A nanobody against the chemotaxis protein CheW

A single cysteine lay among the valines and isoleucines of this site on bacterial CheW, a surface made mostly of strands and also carrying acidic and basic side chains.

Target sequence: MNTTTSAPPESYCTFLVDGLLYGIEVQKVQEVIRAQPTTRVPLAPRVVRGLMNLRGHIVSMLSLRNALGLAPRSSDRPEMSVIIRSSEGPVGLLVDEIGDVMRVDQADCESVPGTLHRRQRSFLRCAYKLEQRLLLILDADRVATAMD

Starting nanobody: QVQLVESGGGLVQAGGSLRLSCAASGRTSSILLMGWFRQAQGKEREFVATILSSGGTTYYTNSVKGRFTISRDDATNTVYLQMNSLKPEDTAIYYCAAAEYFRPAGYPQPSNYKYWGQGTQVTVSS

Structure prediction before any mutation:
Amino acid sequence: MNTTTSAPPESYCTFLVDGLLYGIEVQKVQEVIRAQPTTRVPLAPRVVRGLMNLRGHIVSMLSLRNALGLAPRSSDRPEMSVIIRSSEGPVGLLVDEIGDVMRVDQADCESVPGTLHRRQRSFLRCAYKLEQRLLLILDADRVATAMD
Amino acid sequence: QVQLVESGGGLVQAGGSLRLSCAASGRTSSILLMGWFRQAQGKEREFVATILSSGGTTYYTNSVKGRFTISRDDATNTVYLQMNSLKPEDTAIYYCAAAEYFRPAGYPQPSNYKYWGQGTQVTVSS
Repeated sequence: MNTTTSAPPESYCTFLVDGLLYGIEVQKVQEVIRAQPTTRVPLAPRVVRGLMNLRGHIVSMLSLRNALGLAPRSSDRPEMSVIIRSSEGPVGLLVDEIGDVMRVDQADCESVPGTLHRRQRSFLRCAYKLEQRLLLILDADRVATAMD
Repeated sequence: QVQLVESGGGLVQAGGSLRLSCAASGRTSSILLMGWFRQAQGKEREFVATILSSGGTTYYTNSVKGRFTISRDDATNTVYLQMNSLKPEDTAIYYCAAAEYFRPAGYPQPSNYKYWGQGTQVTVSS
């Protein structure tokens, strides 16, 4: 007996960091904007780039590259800001480029590749195999509370 | 502020083609998203296509996929809509729209666009 129930499709807002494609559920993304100047916070963890005023609300801006333990950014191109919703309020993630909004079947979610560094894997929930690359799904709440 | 000016509308026979243009002027460096909406007589304004300035990602409503192509010329701050295989159902006023931010769950909704052109008429005869 074959009882097959496909998981509902899920849509992800995608973006690039260090050449890898990451995603967060679209309903957890408040908005995407061009990176804005931030105010430094003395003694903040390295992952914290600073604070940004978003229409009267103070938003913590995190370097996703630093949170993932990746090499320093070598590009002079402007970063993009992905503002995500979290249980403690909105948080901004600095990323290299914005990708497509991708619709995928949740049933195709696979375990995160073991070849990724342990720190990268700790922020990921799963991976999807796309035709020519992987889509790495971030745990938005875990990323929003990154302290390093 | 940003001003949007459409051009390229007109009368065309079914199966024909038109190319719409929308020139943006003013503080265009703040614009992240540009696109097209249309409004047929007696109907609500509906999403047609949109394009992100960064990376050139495009989105289309289902009824125009494969027939319409949105493109952008960053040097002139102009967005285009190439409309091929036109049908009478494509008859509408076409509006250019722009936004300073991209809301992944909201981009088909007119309320997510801050700036609007005055529209250009496209009429497709049978």

All structures and binding outcomes here came from computation, and none from experiment. Nanobody numbering is sequential, and target residues are marked as CheW's. Each trial modified the working design, the best found up to then.

Trial 1. Serine 29 to aspartate altered a CDR1 residue that only grazed CheW Arg34. Predicted binding was unchanged, and the serine stayed. The aspartate was just as peripheral, forming no salt bridge despite its complementary charge.

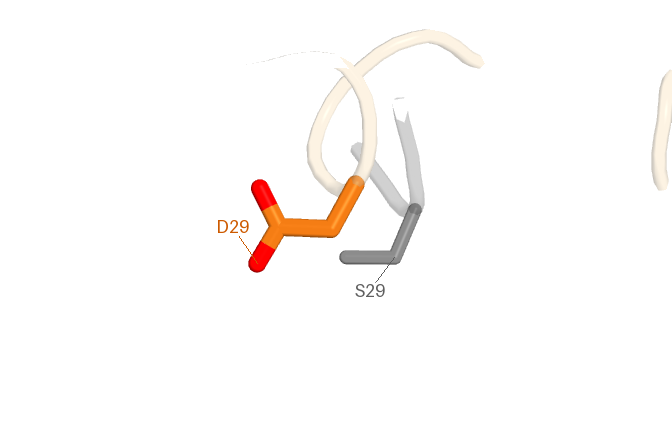
Serine 29 to aspartate, with no CheW residue near enough to draw; close-ups show old side chains in gray, new ones in orange and target residues in blue. Only one of the repeated predictions is pictured each time, with dashes for its possible hydrogen bonds; the text goes by what most predictions agree on, which may be fewer bonds.

Trial 2. Threonine 57 to arginine in CDR2 came with tyrosine 101 to arginine in CDR3. Thr57 had hydrogen-bonded to and rested on CheW Asp100, while Tyr101 brushed CheW Glu31, Val32 and Ile33. The pair outperformed the start in silico and entered the working design. Arg57 formed salt bridges with CheW Glu97 and Asp100 and a hydrogen bond to its Ile98 backbone. Arg101 paired with CheW Glu31, though near the like-charged CheW Arg55. Matching these acidic groups plausibly helped, but neither replacement could be credited alone.

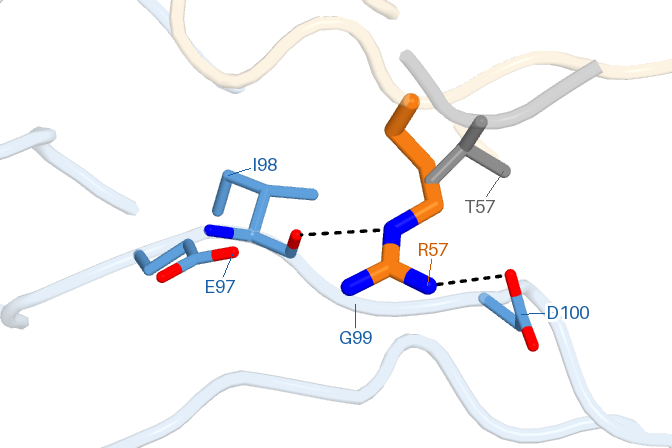
Threonine 57 to arginine, with CheW Glu97, Ile98, Gly99 and Asp100.

Trial 3. Alanine 105 to phenylalanine enlarged a CDR3 residue lying against CheW Val26. The modelled interaction got much weaker, and alanine was kept. The ring still met that valine, but neighbouring Pro104 lost contact with CheW Val32, suggesting that the bulk shifted the loop.

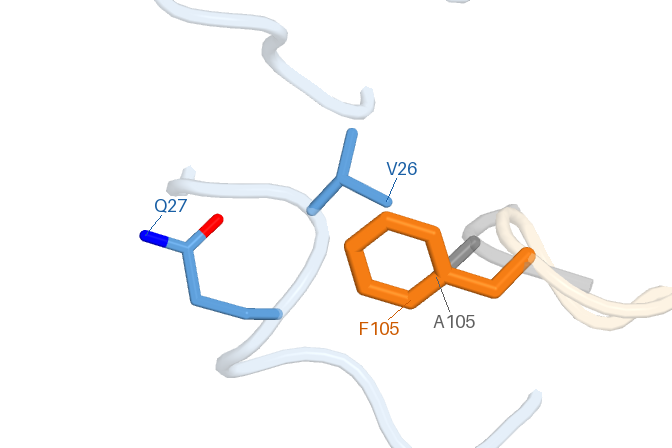
Alanine 105 to phenylalanine, with CheW Val26 and Gln27.

Trial 4. Arginine 57 to histidine exchanged the residue that bridged to CheW Glu97 and Asp100 and bonded to its Ile98 backbone. Predicted binding improved, and His57 joined the working design. The salt bridges disappeared, while the backbone bond and packing on CheW Gly99 and Asp100 remained. Tyr59 switched its hydrogen bond from the backbone of CheW Gly99 to that of CheW Val101, and Ser29 gained a backbone hydrogen bond with CheW Arg34. A compact polar ring apparently served this strand better than a long, charged chain.

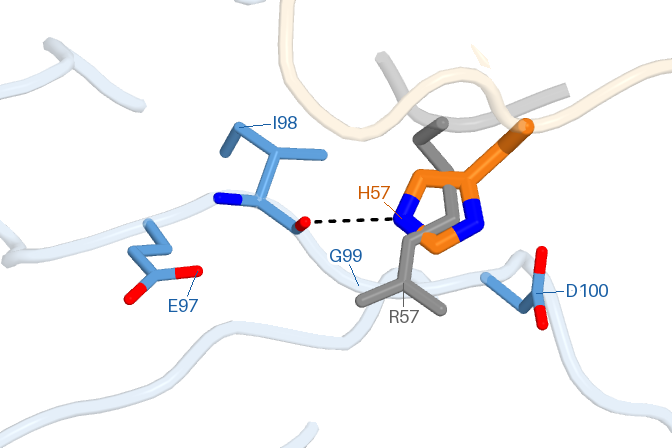
Arginine 57 to histidine, with CheW Glu97, Ile98, Gly99 and Asp100.

Trial 5. Phenylalanine 102 to tryptophan changed a CDR3 residue that lay against CheW Val32 and Val101 and bonded backbone to backbone with the former. The replacement was predicted to be tolerated, without gain, so Phe102 stayed. Tryptophan kept those contacts and reached CheW Ile98, but Tyr59 lost its hold on CheW Val101, perhaps cancelling the benefit.

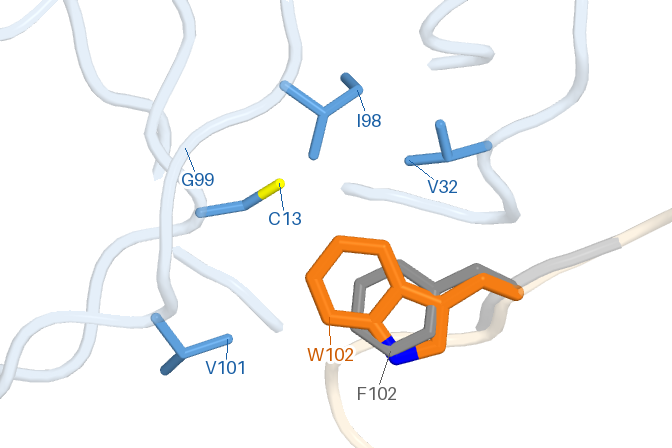
Phenylalanine 102 to tryptophan, with CheW Cys13, Val32, Ile98, Gly99 and Val101.

Trial 6. Serine 29 to threonine added a methyl group where the backbone now bonded to CheW Arg34. The variant performed about equally in silico and was set aside. The bond persisted, as might be expected of a main-chain contact.

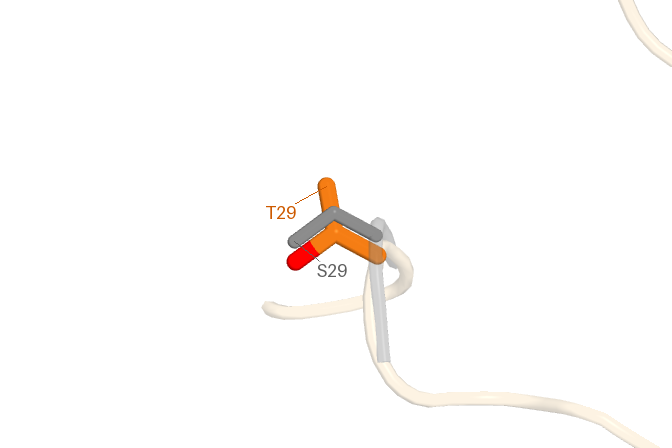
Serine 29 to threonine, with no CheW residue close enough to draw.

Trial 7. Phenylalanine 102 to alanine removed the ring covering CheW Val32 and Val101. Predicted binding was sharply reduced, and Phe102 was retained. The backbone bond survived but the packing vanished, as did the His57 bond to CheW Ile98 and the Tyr59 packing on CheW Val101. The ring seemed to support CDR2 as well as bury the valines.

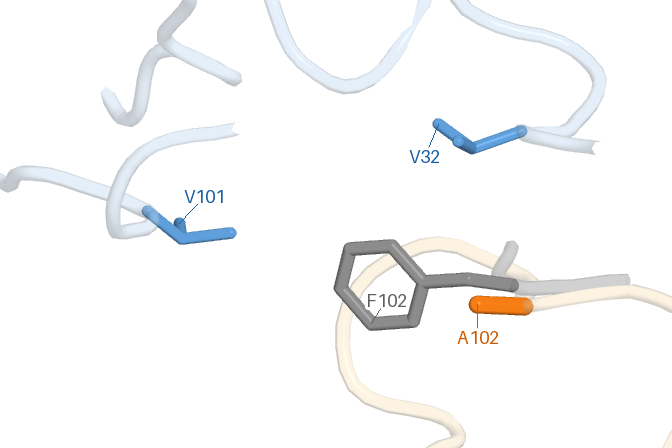
Phenylalanine 102 to alanine, with CheW Val32 and Val101.

Trial 8. Histidine 57 to valine was combined with arginine 101 to lysine. His57 had bonded to the CheW Ile98 backbone, and Arg101 had paired with CheW Glu31. This variant underperformed badly in silico and was dropped. Valine kept its packing but could not make the hydrogen bond, while lysine lost the salt bridge yet stayed near CheW Arg55. Either loss could have been responsible.

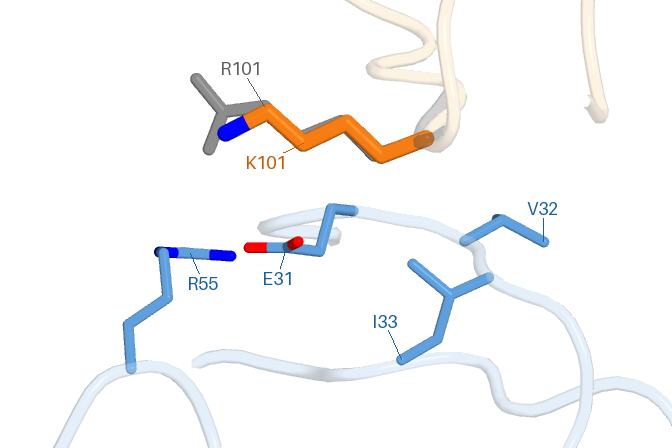
Arginine 101 to lysine, with CheW Glu31, Val32, Ile33 and Arg55.

Trial 9. Phenylalanine 102 to leucine put a branched aliphatic chain in place of the ring on CheW Val32 and Val101. It was predicted to be severely damaging and was not adopted. Like alanine, leucine kept only the backbone bond, and Tyr59 let go of CheW Val101. Hydrophobicity without a broad, flat face appeared insufficient.

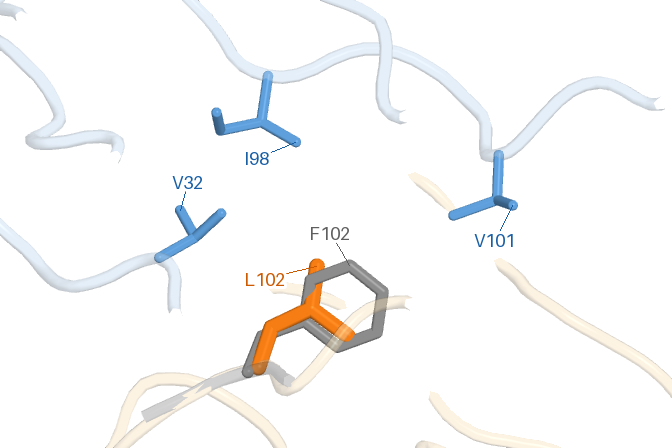
Phenylalanine 102 to leucine, with CheW Val32, Ile98 and Val101.

Trial 10. Leucine 32 to phenylalanine altered a CDR1 residue nestled against CheW Val32, Ile33 and Met80. The modelled interaction got weaker, so leucine remained. The ring touched CheW Arg34 instead of Ile33, and Tyr59 lost its bond to CheW Val101. Leucine's smaller, branched shape probably fitted this patch better.

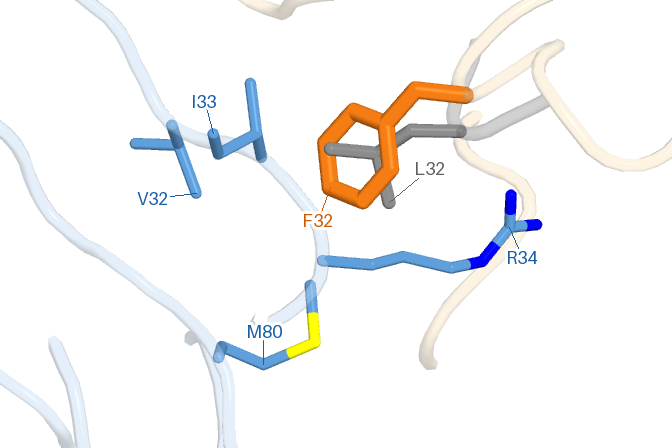
Leucine 32 to phenylalanine, with CheW Val32, Ile33, Arg34 and Met80.

Trial 11. Proline 104 to glycine took away the CDR3 ring seated on CheW Cys13, Val26 and Val29. Predicted binding fell steeply, and proline was kept. The variant could not be placed reliably on CheW, leaving its contacts unknown. Glycine probably sacrificed both nonpolar surface and loop rigidity.

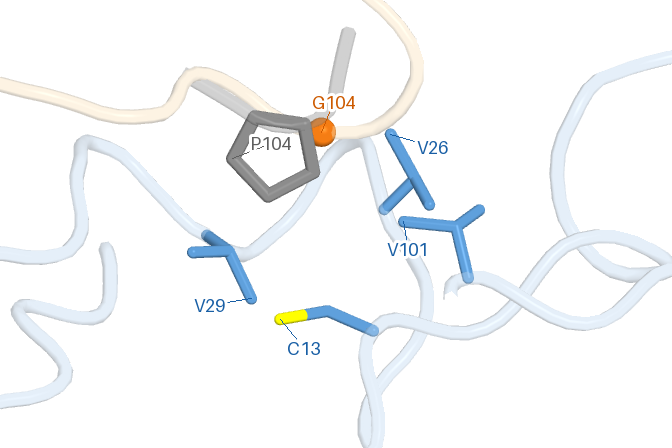
Proline 104 to glycine, with CheW Cys13, Val26, Val29 and Val101.

Trial 12. Phenylalanine 102 to glutamine made the side chain facing CheW Val32 and Val101 polar. The variant heavily underperformed the working design in silico and was discarded. No dependable binding arrangement emerged, presumably because an amide was a poor substitute for an aromatic ring against valines.

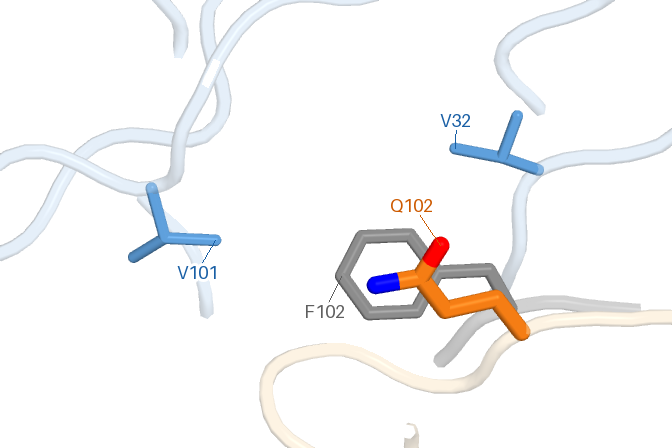
Phenylalanine 102 to glutamine, with CheW Val32 and Val101.

Trial 13. Leucine 32 to tyrosine revisited the contact with CheW Val32, Ile33 and Met80. Predicted binding was greatly reduced, and Leu32 stayed. Like phenylalanine, tyrosine missed CheW Ile33. Its hydroxyl may have added a burial cost, though the contacts did not explain the larger drop.

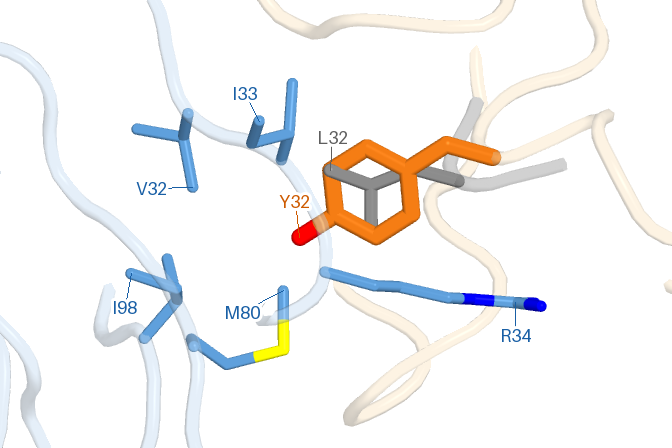
Leucine 32 to tyrosine, with CheW Val32, Ile33, Arg34, Met80 and Ile98.

Trial 14. Serine 30 to isoleucine changed a CDR1 residue in marginal contact with CheW Arg34. The modelled interaction held level, leaving the working design as it was. Isoleucine found no lasting partner, suggesting that this position lay outside the useful interface.

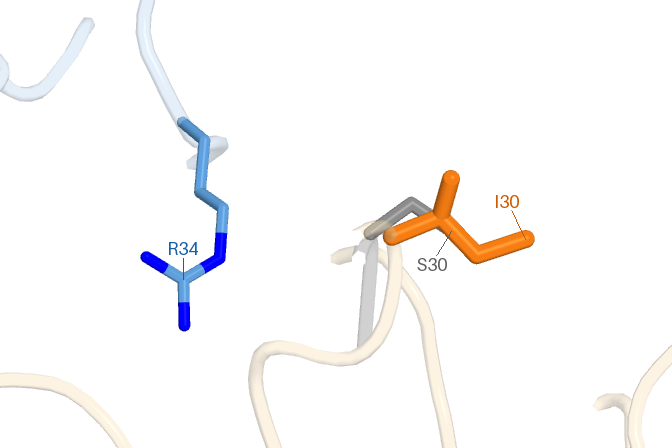
Serine 30 to isoleucine, with CheW Arg34.

Trial 15. Histidine 57 to aspartate accompanied phenylalanine 102 to isoleucine. His57 had lain along CheW Ile98, Gly99 and Asp100, and Phe102 on CheW Val32 and Val101. Together they were predicted to be highly damaging, and neither was kept. The complex could not be modelled with confidence. Repulsion from CheW's acidic strand and loss of the aromatic ring were both plausible causes, which this trial could not separate.

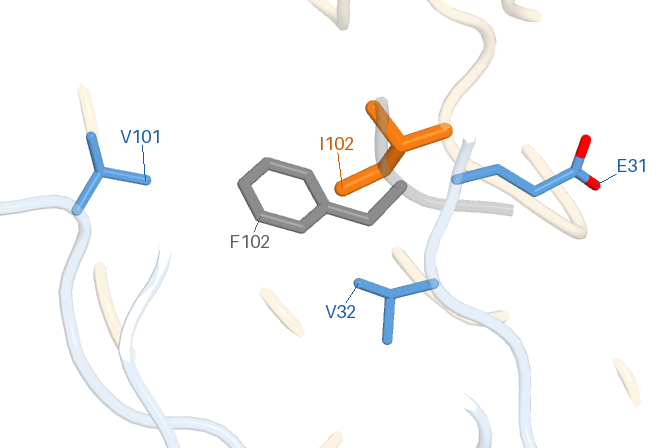
Phenylalanine 102 to isoleucine, laid onto the earlier design's pose, with CheW Glu31, Val32 and Val101.

Trial 16. Alanine 105 to proline replaced a residue that by now only skimmed CheW Val26. The modelled interaction became far weaker, and alanine stayed. Proline made no persistent contact, and Tyr59 lost its bond and packing with CheW Val101. A second consecutive proline may have distorted CDR3.

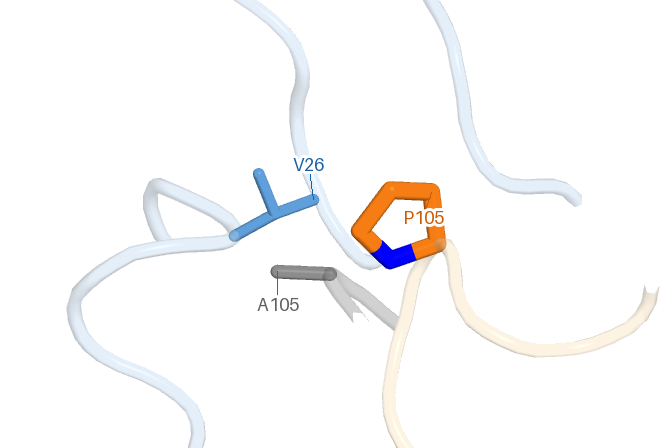
Alanine 105 to proline, with CheW Val26.

Trial 17. Serine 53 to threonine modified a CDR2 residue that hydrogen-bonded to CheW Arg34. The replacement was predicted to be advantageous and was carried forward. Threonine kept that bond, while Ser29 lost its own to the same arginine. Branching may have steadied the hydroxyl, but the contacts offered no clear explanation.

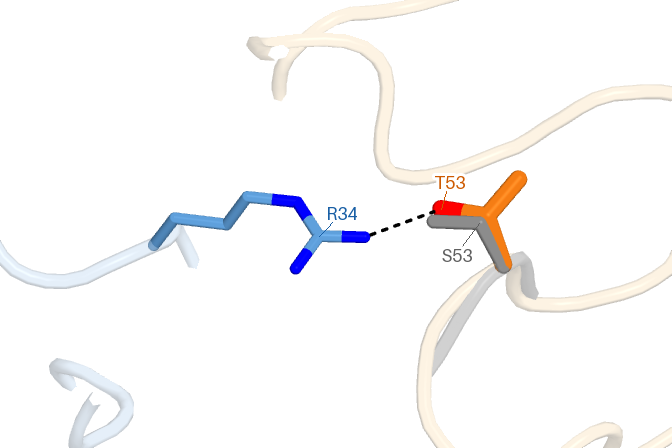
Serine 53 to threonine, with CheW Arg34.

The best design carried Thr53, His57 and Arg101. It far outperformed the start in silico, and its interface was predicted with confidence.

Final nanobody: QVQLVESGGGLVQAGGSLRLSCAASGRTSSILLMGWFRQAQGKEREFVATILTSGGHTYYTNSVKGRFTISRDDATNTVYLQMNSLKPEDTAIYYCAAAERFRPAGYPQPSNYKYWGQGTQVTVSS

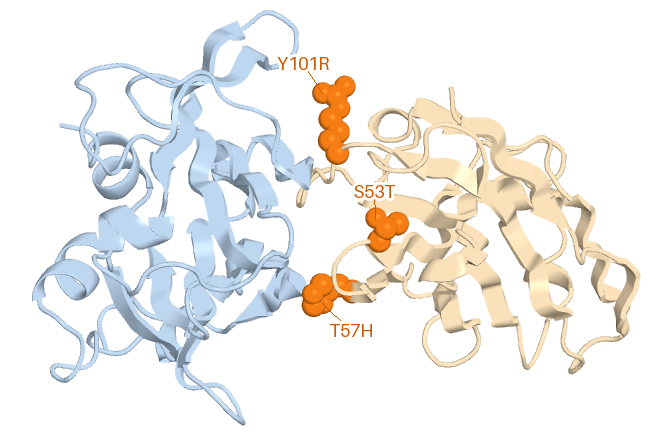
The final complex, with CheW in pale blue, the nanobody in pale orange and side chains differing from the start as orange spheres.

The predictions favored a closely fitted nonpolar core: an aromatic ring at nanobody position 102 over CheW Val32 and Val101, Pro104 against CheW Cys13, Val26 and Val29, and Leu32 against CheW Val32, Ile33 and Met80. Around it, they favored Thr53 bonding to CheW Arg34 and His57 bonding to the CheW Ile98 backbone. Arg101 paired with CheW Glu31, although it was never varied alone. Tyr59 was never replaced, but its hold on CheW Val101 slipped in several weaker variants.

The modelled results argued against smaller or polar side chains at nanobody position 102, aromatics at 32, glycine at 104, and bulk or proline at 105. The replacements tried at 29 and 30 offered no predicted gain.